Nanobody design against a CRISPR-associated protein

Target, a CRISPR-associated protein or one domain of it: MNRMILIFSHILTDIQIQDAKANLGVDEFIYLPKDLQEKWSLIPPDEKDITSITGEIKEWLEEVATRKDYILVQGDYGATYALVNFCRSRGFKAIYSTTSRRAREVKGEDGKIEITRVFEHVRYRDYY

Starting nanobody binder, numbered sequentially along the chain: QVQLVESGGGLVQAGGSLRLSCAASRSIFRKYNIGWYRQAPGKQRELVADISVGGRTVYADSVKGRFTIARDNAKNTAYLQMNSLKPEDTAVYYCNAPNEQNPGDPLWGQGTQVTVSS

The predicted pose of the binder on its target:
């Protein structure tokens, strides 16, 4: 019966969706509008001041977020810091997806087993 | 300075209706979510409803379909329409908003008593 609002650069994986449903009671996922999603995903690394971008996302959150919602915030370090502080100031529940680094066996076309490294979701954790 | 004032509580029979009001001073209302919480004797304070600046609403499962939160930005007032009231709805009802001067420490009104008789 809860929503998760996604300030997030990627589409959620199946594991992330199932954990949100099972452990947070989430049944609705709200992505950023397309224009804001692009801005969140492509924070310019050569820009000194990103407050216009973070300001637009904060304004959107003011319009749509309630204090019962979970807000997943992950992306550029500076933008994430700004959005988490904003959520804190407004009583919004900011969270992130934790990951662990896993070795994964993949069978190649030649039948050989190869080891790759992947990051897999573990849980949602509150920002404090 | 008082920034949130509740009104509209009272005694009502089960199945009845009440409308609570939360008046906010100045323009704080237009900047923040307004929420309604309630506290029954011996219970912890619980969220009843929250409304965003843009009008998005959420309700506790126990009141969903019976209660409606609304905001009138011109009057800086939020309303909680409570229909099909049950004795279990008996509580002190508080409105609140984020505190601009102390973010993360919300402002609370003084509360208004709602009593639902069987």
């Amino acid at each position: 019966m809860n929503r998760m609002i996604l300030i997030f650069s990627h589409i959620l994986t199946d594991i992330q969706i199932q954990d949100a449903k099972a452990n947070l009671g989430v049944d609705e996922f709200i992505y950023l509008p397309k224009d804001l999603q692009e801005k969140w995903s492509l924070i310019p690394p050569d820009e000194k001041d990103i407050t216009s971008i973070t300001g637009e996302i904060k304004e959107w959150l003011e319009e749509v977020a309630t204090r019962k919602d979970y807000i997943l915030v992950q992306g550029d370090y500076g933008a994430t810091y700004a959005l988490v502080n904003f959520c804190r100031s407004r009583g919004f529940k900011a969270i992130y997806s934790t990951t662990s680094r896993r070795a994964r066996e993949v069978k190649g076309e030649d039948g050989k087993i190869e080891i790759t490294r992947v990051f897999e979701h573990v849980r949602y954790r509150d920002y404090y | 300075q008082v920034q949130l004032v509740e009104s509209g509580g009272g005694l009502v029979q089960a199945g009845g209706s009440l409308r609570l009001s939360c008046a906010a001073s100045r323009s704080i209302f237009r900047k923040y979510n307004i929420g309604w919480y309630r506290q029954a004797p011996g219970k912890q304070r619980e969220l009843v409803a929250d409304i965003s600046v843009g009008g998005r609403t959420v309700y506790a499962d126990s009141v969903k379909g019976r209660f409606t939160i609304a905001r009138d930005n011109a009057k800086n007032t939020a309303y909680l329409q409570m229909n099909s009231l049950k004795p279990e709805d008996t509580a002190v009802y508080y409105c609140n908003a984020p505190n601009e001067q102390n973010p993360g420490d919300p402002l609370w009104g003084q509360g208004t008593q709602v009593t639902v008789s069987s």

All structures and changes in binding were computed, not measured.

The first variant changed the binder's valine 53 to arginine, in CDR2, and was predicted to bind more tightly than the starting design. Val53 had offered only a backbone hydrogen bond to the target's Glu62. Arg53 kept it, formed salt bridges with Glu59 and Glu63, hydrogen-bonded to the Glu59 backbone and lay against Glu62 and Glu63. A long, positive side chain appeared to suit this acidic helix, and the variant became the working design.

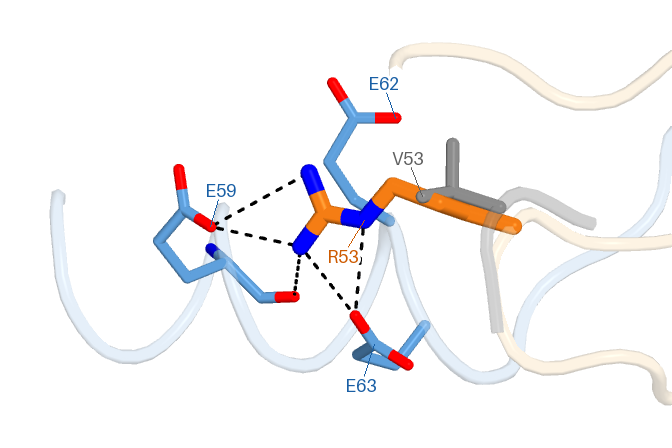
Valine 53 to arginine beside Glu59, Glu62 and Glu63, with the old side chain gray, the new one orange and target residues blue. These views use one predicted model apiece and draw its polar contacts as dashes; the text follows the consensus of the predictions, so the two can differ.

Judged against the working design, asparagine 96 to aspartate, in CDR3, conferred about the same predicted binding. Hydrogen bonds to the target's Arg67 gave way to a salt bridge. Elsewhere, the binder's Tyr37 met Arg67 while its Leu47 left the target's Lys68. The gains and losses may have cancelled, and Asn96 stayed.

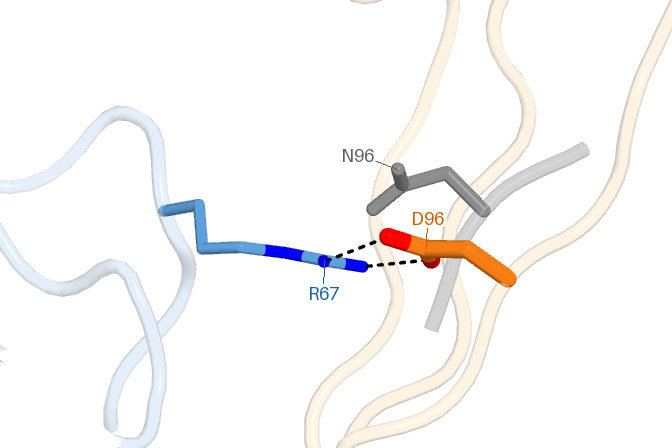
Asparagine 96 to aspartate beside the target's Arg67.

Computationally, the binder carrying valine 58 to tyrosine, in CDR2, bound comparably to the working design. The ring rested on the target's Thr66 and Lys68, as valine had, and the binder's Leu47 again lost touch with Lys68. Extra bulk found no new partner and was not kept.

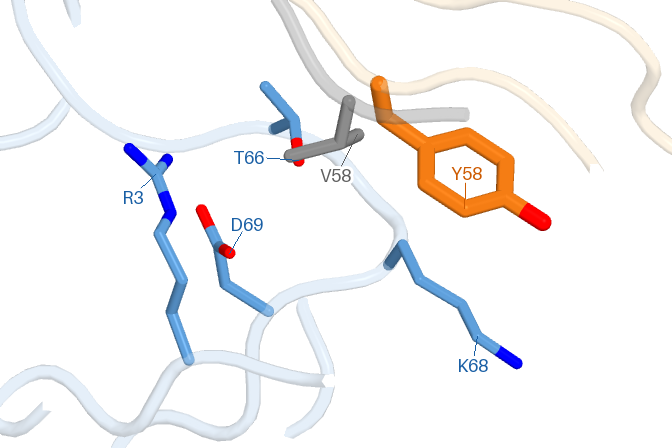
Valine 58 to tyrosine near the target's Thr66 and Lys68.

For glycine 54 to isoleucine with asparagine 96 to serine, the predicted verdict was greatly reduced binding. The variant could not be placed reliably on the target. Gly54, in CDR2, had shared a backbone hydrogen bond with the target's Glu63, and Asn96 had held Arg67. Isoleucine may have crowded the helix, or serine fallen short of the arginine; the pair left the cause open.

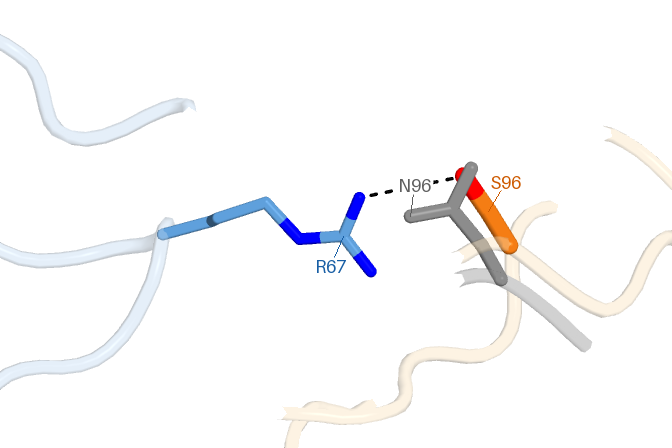
Asparagine 96 to serine beside the target's Arg67.

Aspartate 50 to serine with arginine 56 to methionine, both in CDR2, rendered the binder far weaker in prediction, with no dependable bound structure. Asp50 had touched the target's Thr66 and gripped Arg67 through a salt bridge and a hydrogen bond to its backbone. Arg56 had paired with the target's Glu28 and leaned on Val64 and the like-charged Arg3. Both edits removed a salt-bridging charge, so either could have been responsible.

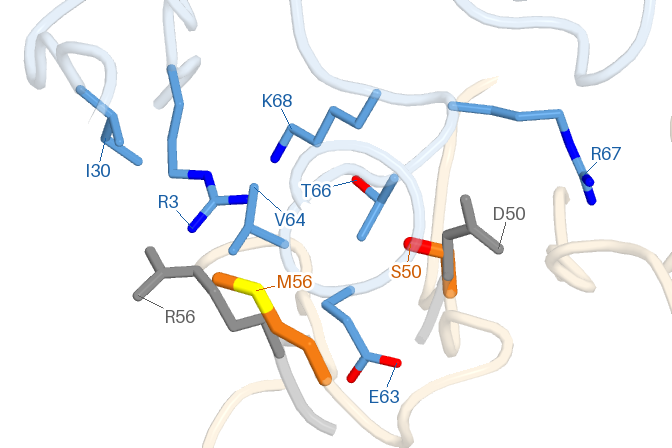
Aspartate 50 to serine and arginine 56 to methionine near the target's Arg3, Val64, Thr66 and Arg67.

Relative to the working design, arginine 56 to histidine with glutamine 101 to aspartate conferred improved modelled binding. His56 still rested on the target's Arg3 but gave up Glu28 and Val64, and the binder's Arg53 stopped packing against Glu63. A mostly neutral histidine plausibly relieved repulsion from Arg3. Position 101, in CDR3, had no lasting target contact in either form, though its contribution could not be excluded. Both edits entered the working design.

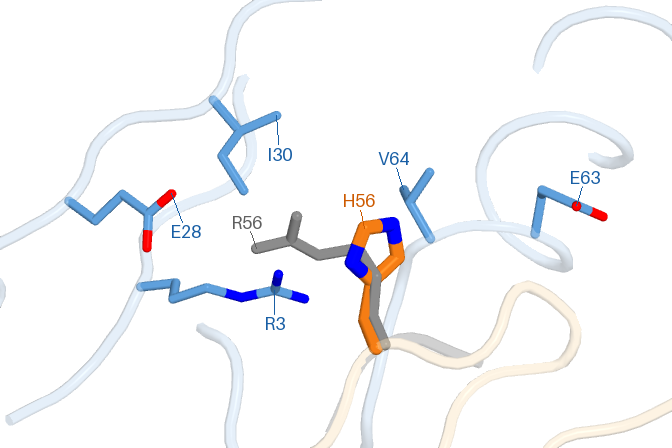
Arginine 56 to histidine near the target's Arg3, Glu28 and Val64.

The binder carrying aspartate 50 to serine and glycine 55 to aspartate was computed to bind far less well than the working design. No trustworthy complex emerged. Gly55 had made no stable target contact, although replacing it could have strained the CDR2 turn. With both Ser50 variants faring so poorly, suspicion fell on the lost salt bridge to the target's Arg67, but neither isolated that edit.

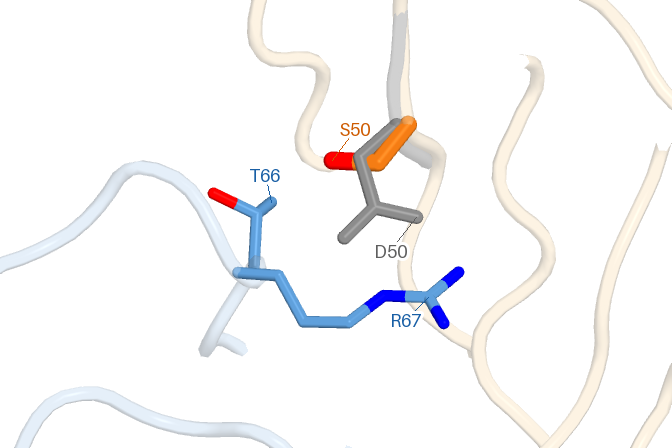
Aspartate 50 to serine beside the target's Thr66 and Arg67, with the variant overlaid on the earlier design's pose.

The computed verdict on asparagine 33 to methionine with serine 52 to glutamine was sharply reduced binding, without a credible placement. Asn33, in CDR1, had lain against the target's Phe92. Ser52, in CDR2, had hydrogen-bonded to the backbone of Glu63 and nestled against Val64. Both replacements were longer, and either may have held the binder away from the surface.

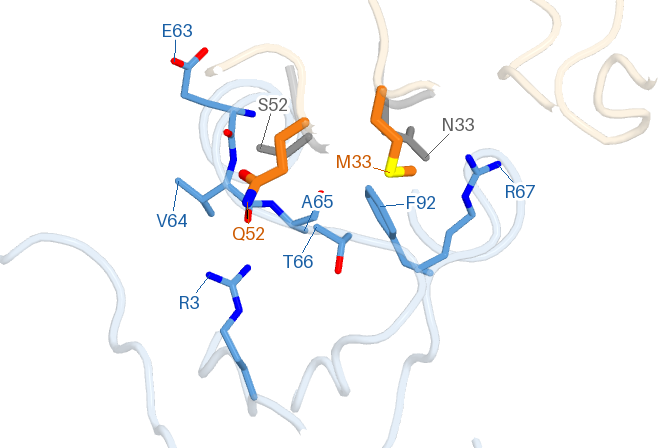
Asparagine 33 to methionine and serine 52 to glutamine near the target's Glu63, Val64 and Phe92.

Serine 52 to threonine was predicted to make the binder less potent at binding than the working design. Thr52 preserved the contacts with the target's Glu63 and Val64 and also reached Thr66, but the binder's Asn33 came away from Phe92. Even an added methyl group seemed enough to shift the fit, so Ser52 stayed.

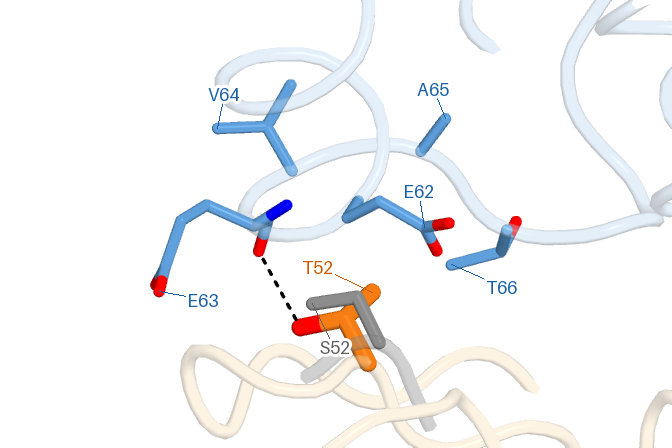
Serine 52 to threonine near the target's Glu63, Val64 and Thr66.

Judged against the working design, arginine 53 to leucine conferred greatly diminished binding in the model. Leu53 packed against the target's Glu62 and shared a backbone hydrogen bond with it, but the salt bridges to Glu59 and Glu63 and the bond to the Glu59 backbone disappeared. A hydrogen bond from the binder's Asn33 to the backbone of Ala65 did not compensate. As with valine, a hydrophobic side chain seemed a poor substitute for positive charge here.

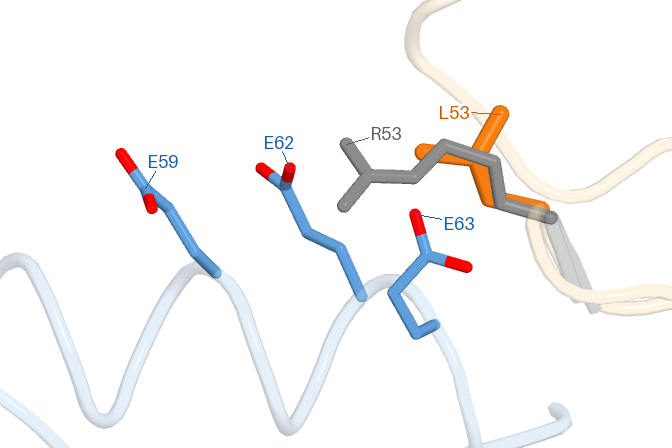
Arginine 53 to leucine beside the target's Glu59, Glu62 and Glu63.

Computationally, the variant with glycine 54 to alanine and valine 58 to proline bound about as well as the working design. Ala54 retained the backbone bond to the target's Glu63 and, along with Arg53, gained packing there. Pro58 covered Thr66 and Lys68 as before. However, the binder's Ser52 and Arg53 lost hydrogen bonds to the backbones of Glu63 and Glu59, respectively, and Asn33 left Phe92. The exchange looked even, and neither edit was kept.

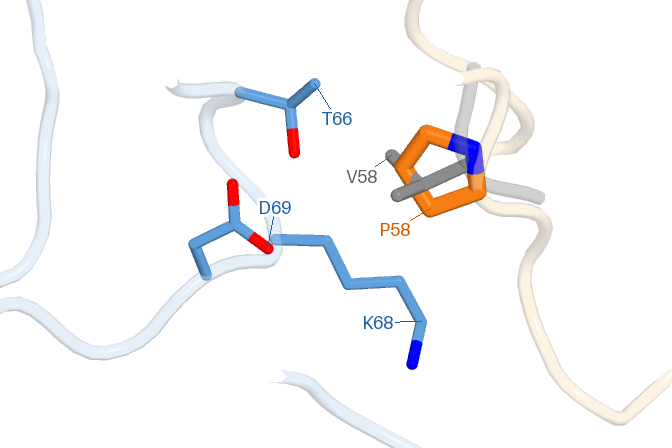
Valine 58 to proline near the target's Thr66 and Lys68.

For asparagine 33 to lysine with glycine 54 to tyrosine, the modelled verdict was much weaker binding. How the variant would sit on the target was uncertain. Lysine put a positive charge by the target's Phe92, near Arg67 and Arg90, while tyrosine put a large ring where glycine had bonded closely to the Glu63 backbone. Repulsion, crowding or both could have been the cause.

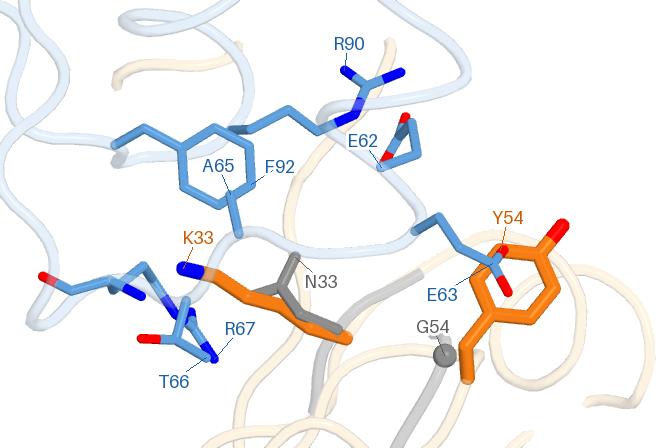
Asparagine 33 to lysine and glycine 54 to tyrosine near the target's Glu63, Arg67, Arg90 and Phe92, overlaid on the earlier design's pose.

Isoleucine 34 to aspartate, in CDR1, left the binder about equally potent in prediction. Both residues only grazed the target's Arg67, and no salt bridge formed. This position usually points into a nanobody's core, where a charge could harm folding. Ile34 stayed.

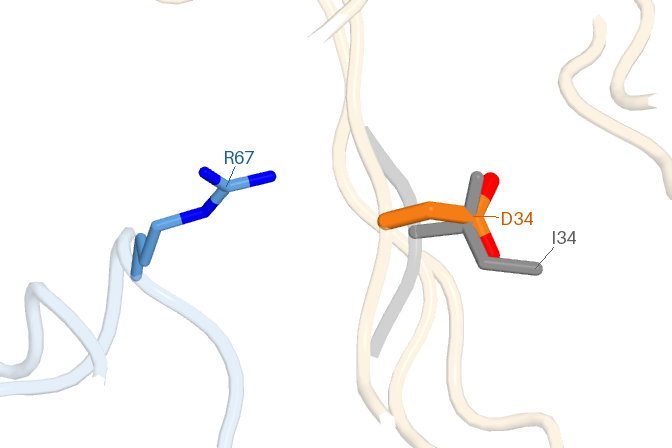
Isoleucine 34 to aspartate near the target's Arg67.

Against the working design, phenylalanine 29 to leucine with valine 58 to alanine conferred improved predicted binding. Position 29, in CDR1, had no persistent target contact before or after, and Ala58 touched the target's Thr66 and Lys68 just as valine had. The contacts did not explain the gain, and neither edit could be credited alone. Both joined the working design.

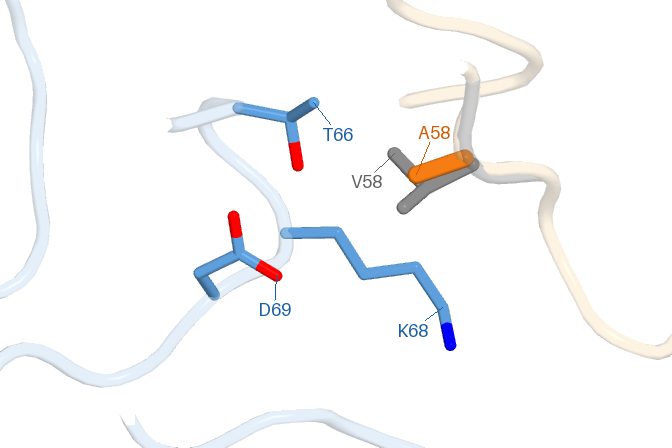
Valine 58 to alanine near the target's Thr66 and Lys68.

Computationally, the binder carrying asparagine 33 to glutamate and histidine 56 to aspartate bound unfavorably compared with the working design. Where Asn33 had only brushed the target's Arg67 and Phe92, Glu33 pressed against them and formed a salt bridge with Arg90. Asp56 replaced histidine's hydrogen bond to Arg3 with a salt bridge. The binder's Arg53 also gained a salt bridge with Glu62 but lost its backbone bond there, and Asn96 lost its backbone bond to Arg67. The new charge pairs perhaps failed to repay those losses and the cost of shedding water. Neither edit was kept.

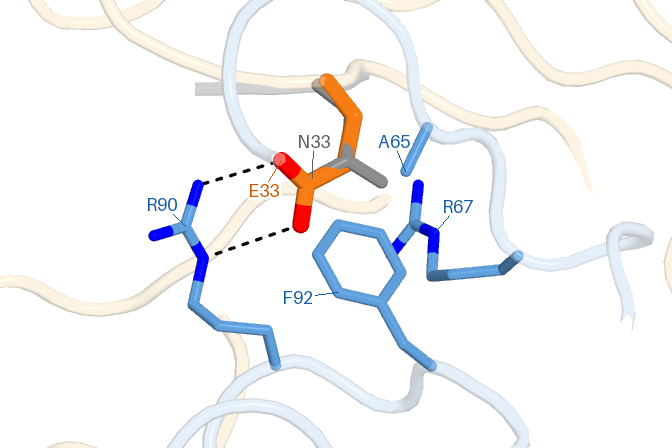
Asparagine 33 to glutamate near the target's Arg67, Arg90 and Phe92.

The predicted verdict on serine 52 to leucine was severely reduced binding, with no convincing complex. Leucine lacked the hydroxyl for bonding to the target's Glu63 backbone and needed more room beside Val64. Together with the threonine and glutamine variants, this suggested a site sized for serine.

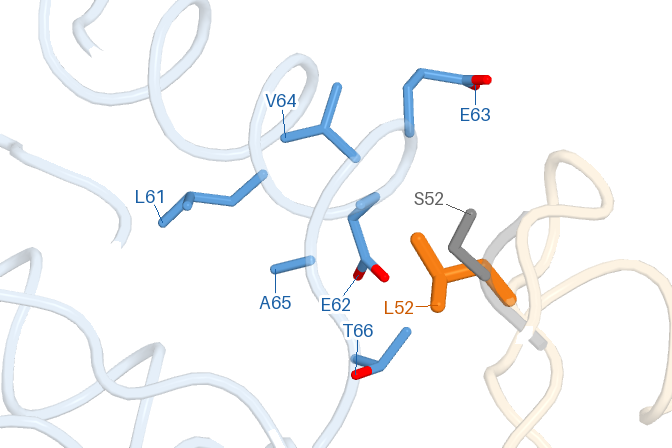
Serine 52 to leucine near the target's Glu63 and Val64.

Glycine 35 to arginine, in CDR1, was predicted to render the binder far less potent than the working design. No reliable binding arrangement was found. Gly35 had sat just within reach of the target's Arg67, so a bulky positive side chain probably crowded or repelled the arginine that the binder's Asp50 and Asn96 held.

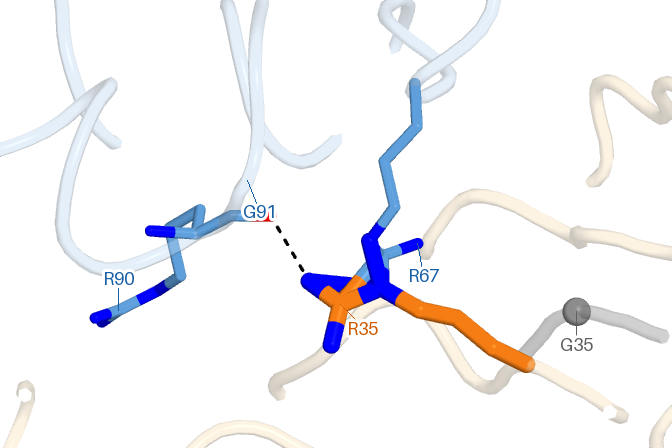
Glycine 35 to arginine near the target's Arg67 and Arg90.

The best design overall carried Leu29, Arg53, His56, Ala58 and Asp101. It was predicted to bind far better than the starting nanobody, through a confidently modelled interface.

Its sequence: QVQLVESGGGLVQAGGSLRLSCAASRSILRKYNIGWYRQAPGKQRELVADISRGGHTAYADSVKGRFTIARDNAKNTAYLQMNSLKPEDTAVYYCNAPNEDNPGDPLWGQGTQVTVSS

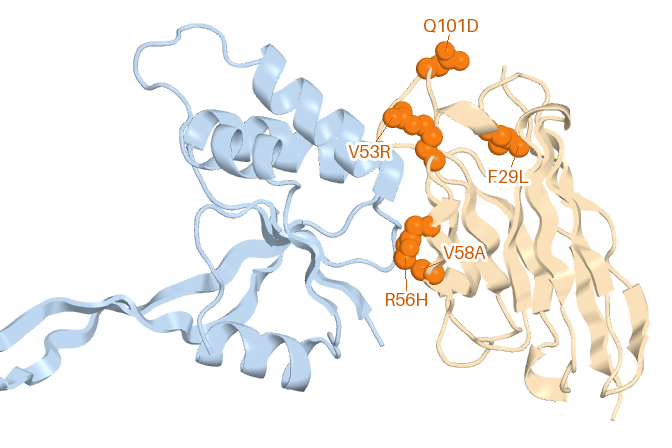
The final complex, with the target pale blue, the binder pale orange and side chains differing from the start as orange spheres.

The predictions favored a binder that met the target's acidic helix with Arg53, and held the target's Arg67 with acidic Asp50 and polar Asn96. They favored small residues at close approaches: Ser52 and Gly54 against the Glu63 backbone, and Gly35 beside Arg67. Histidine at 56, facing Arg3, and alanine at 58, on Thr66 and Lys68, belonged to improved variants, though only alongside other edits, and position 58 tolerated varied shapes. The binder's Tyr32 and Pro98 on Arg90, Pro103 on Ser89, Leu47 on Arg67 and Lys68, and Asp61 at the Met1 backbone completed the interface but were never varied.

The clearest things to avoid were a hydrophobic residue at 53, anything larger than serine at 52, and a bulky positive residue at 35. Paired edits also cautioned against losing the acid at 50, placing large residues at 54 or lengthening residue 33. Added salt bridges did not by themselves ensure better predicted binding; the one that clearly paid off came with the existing backbone bond intact.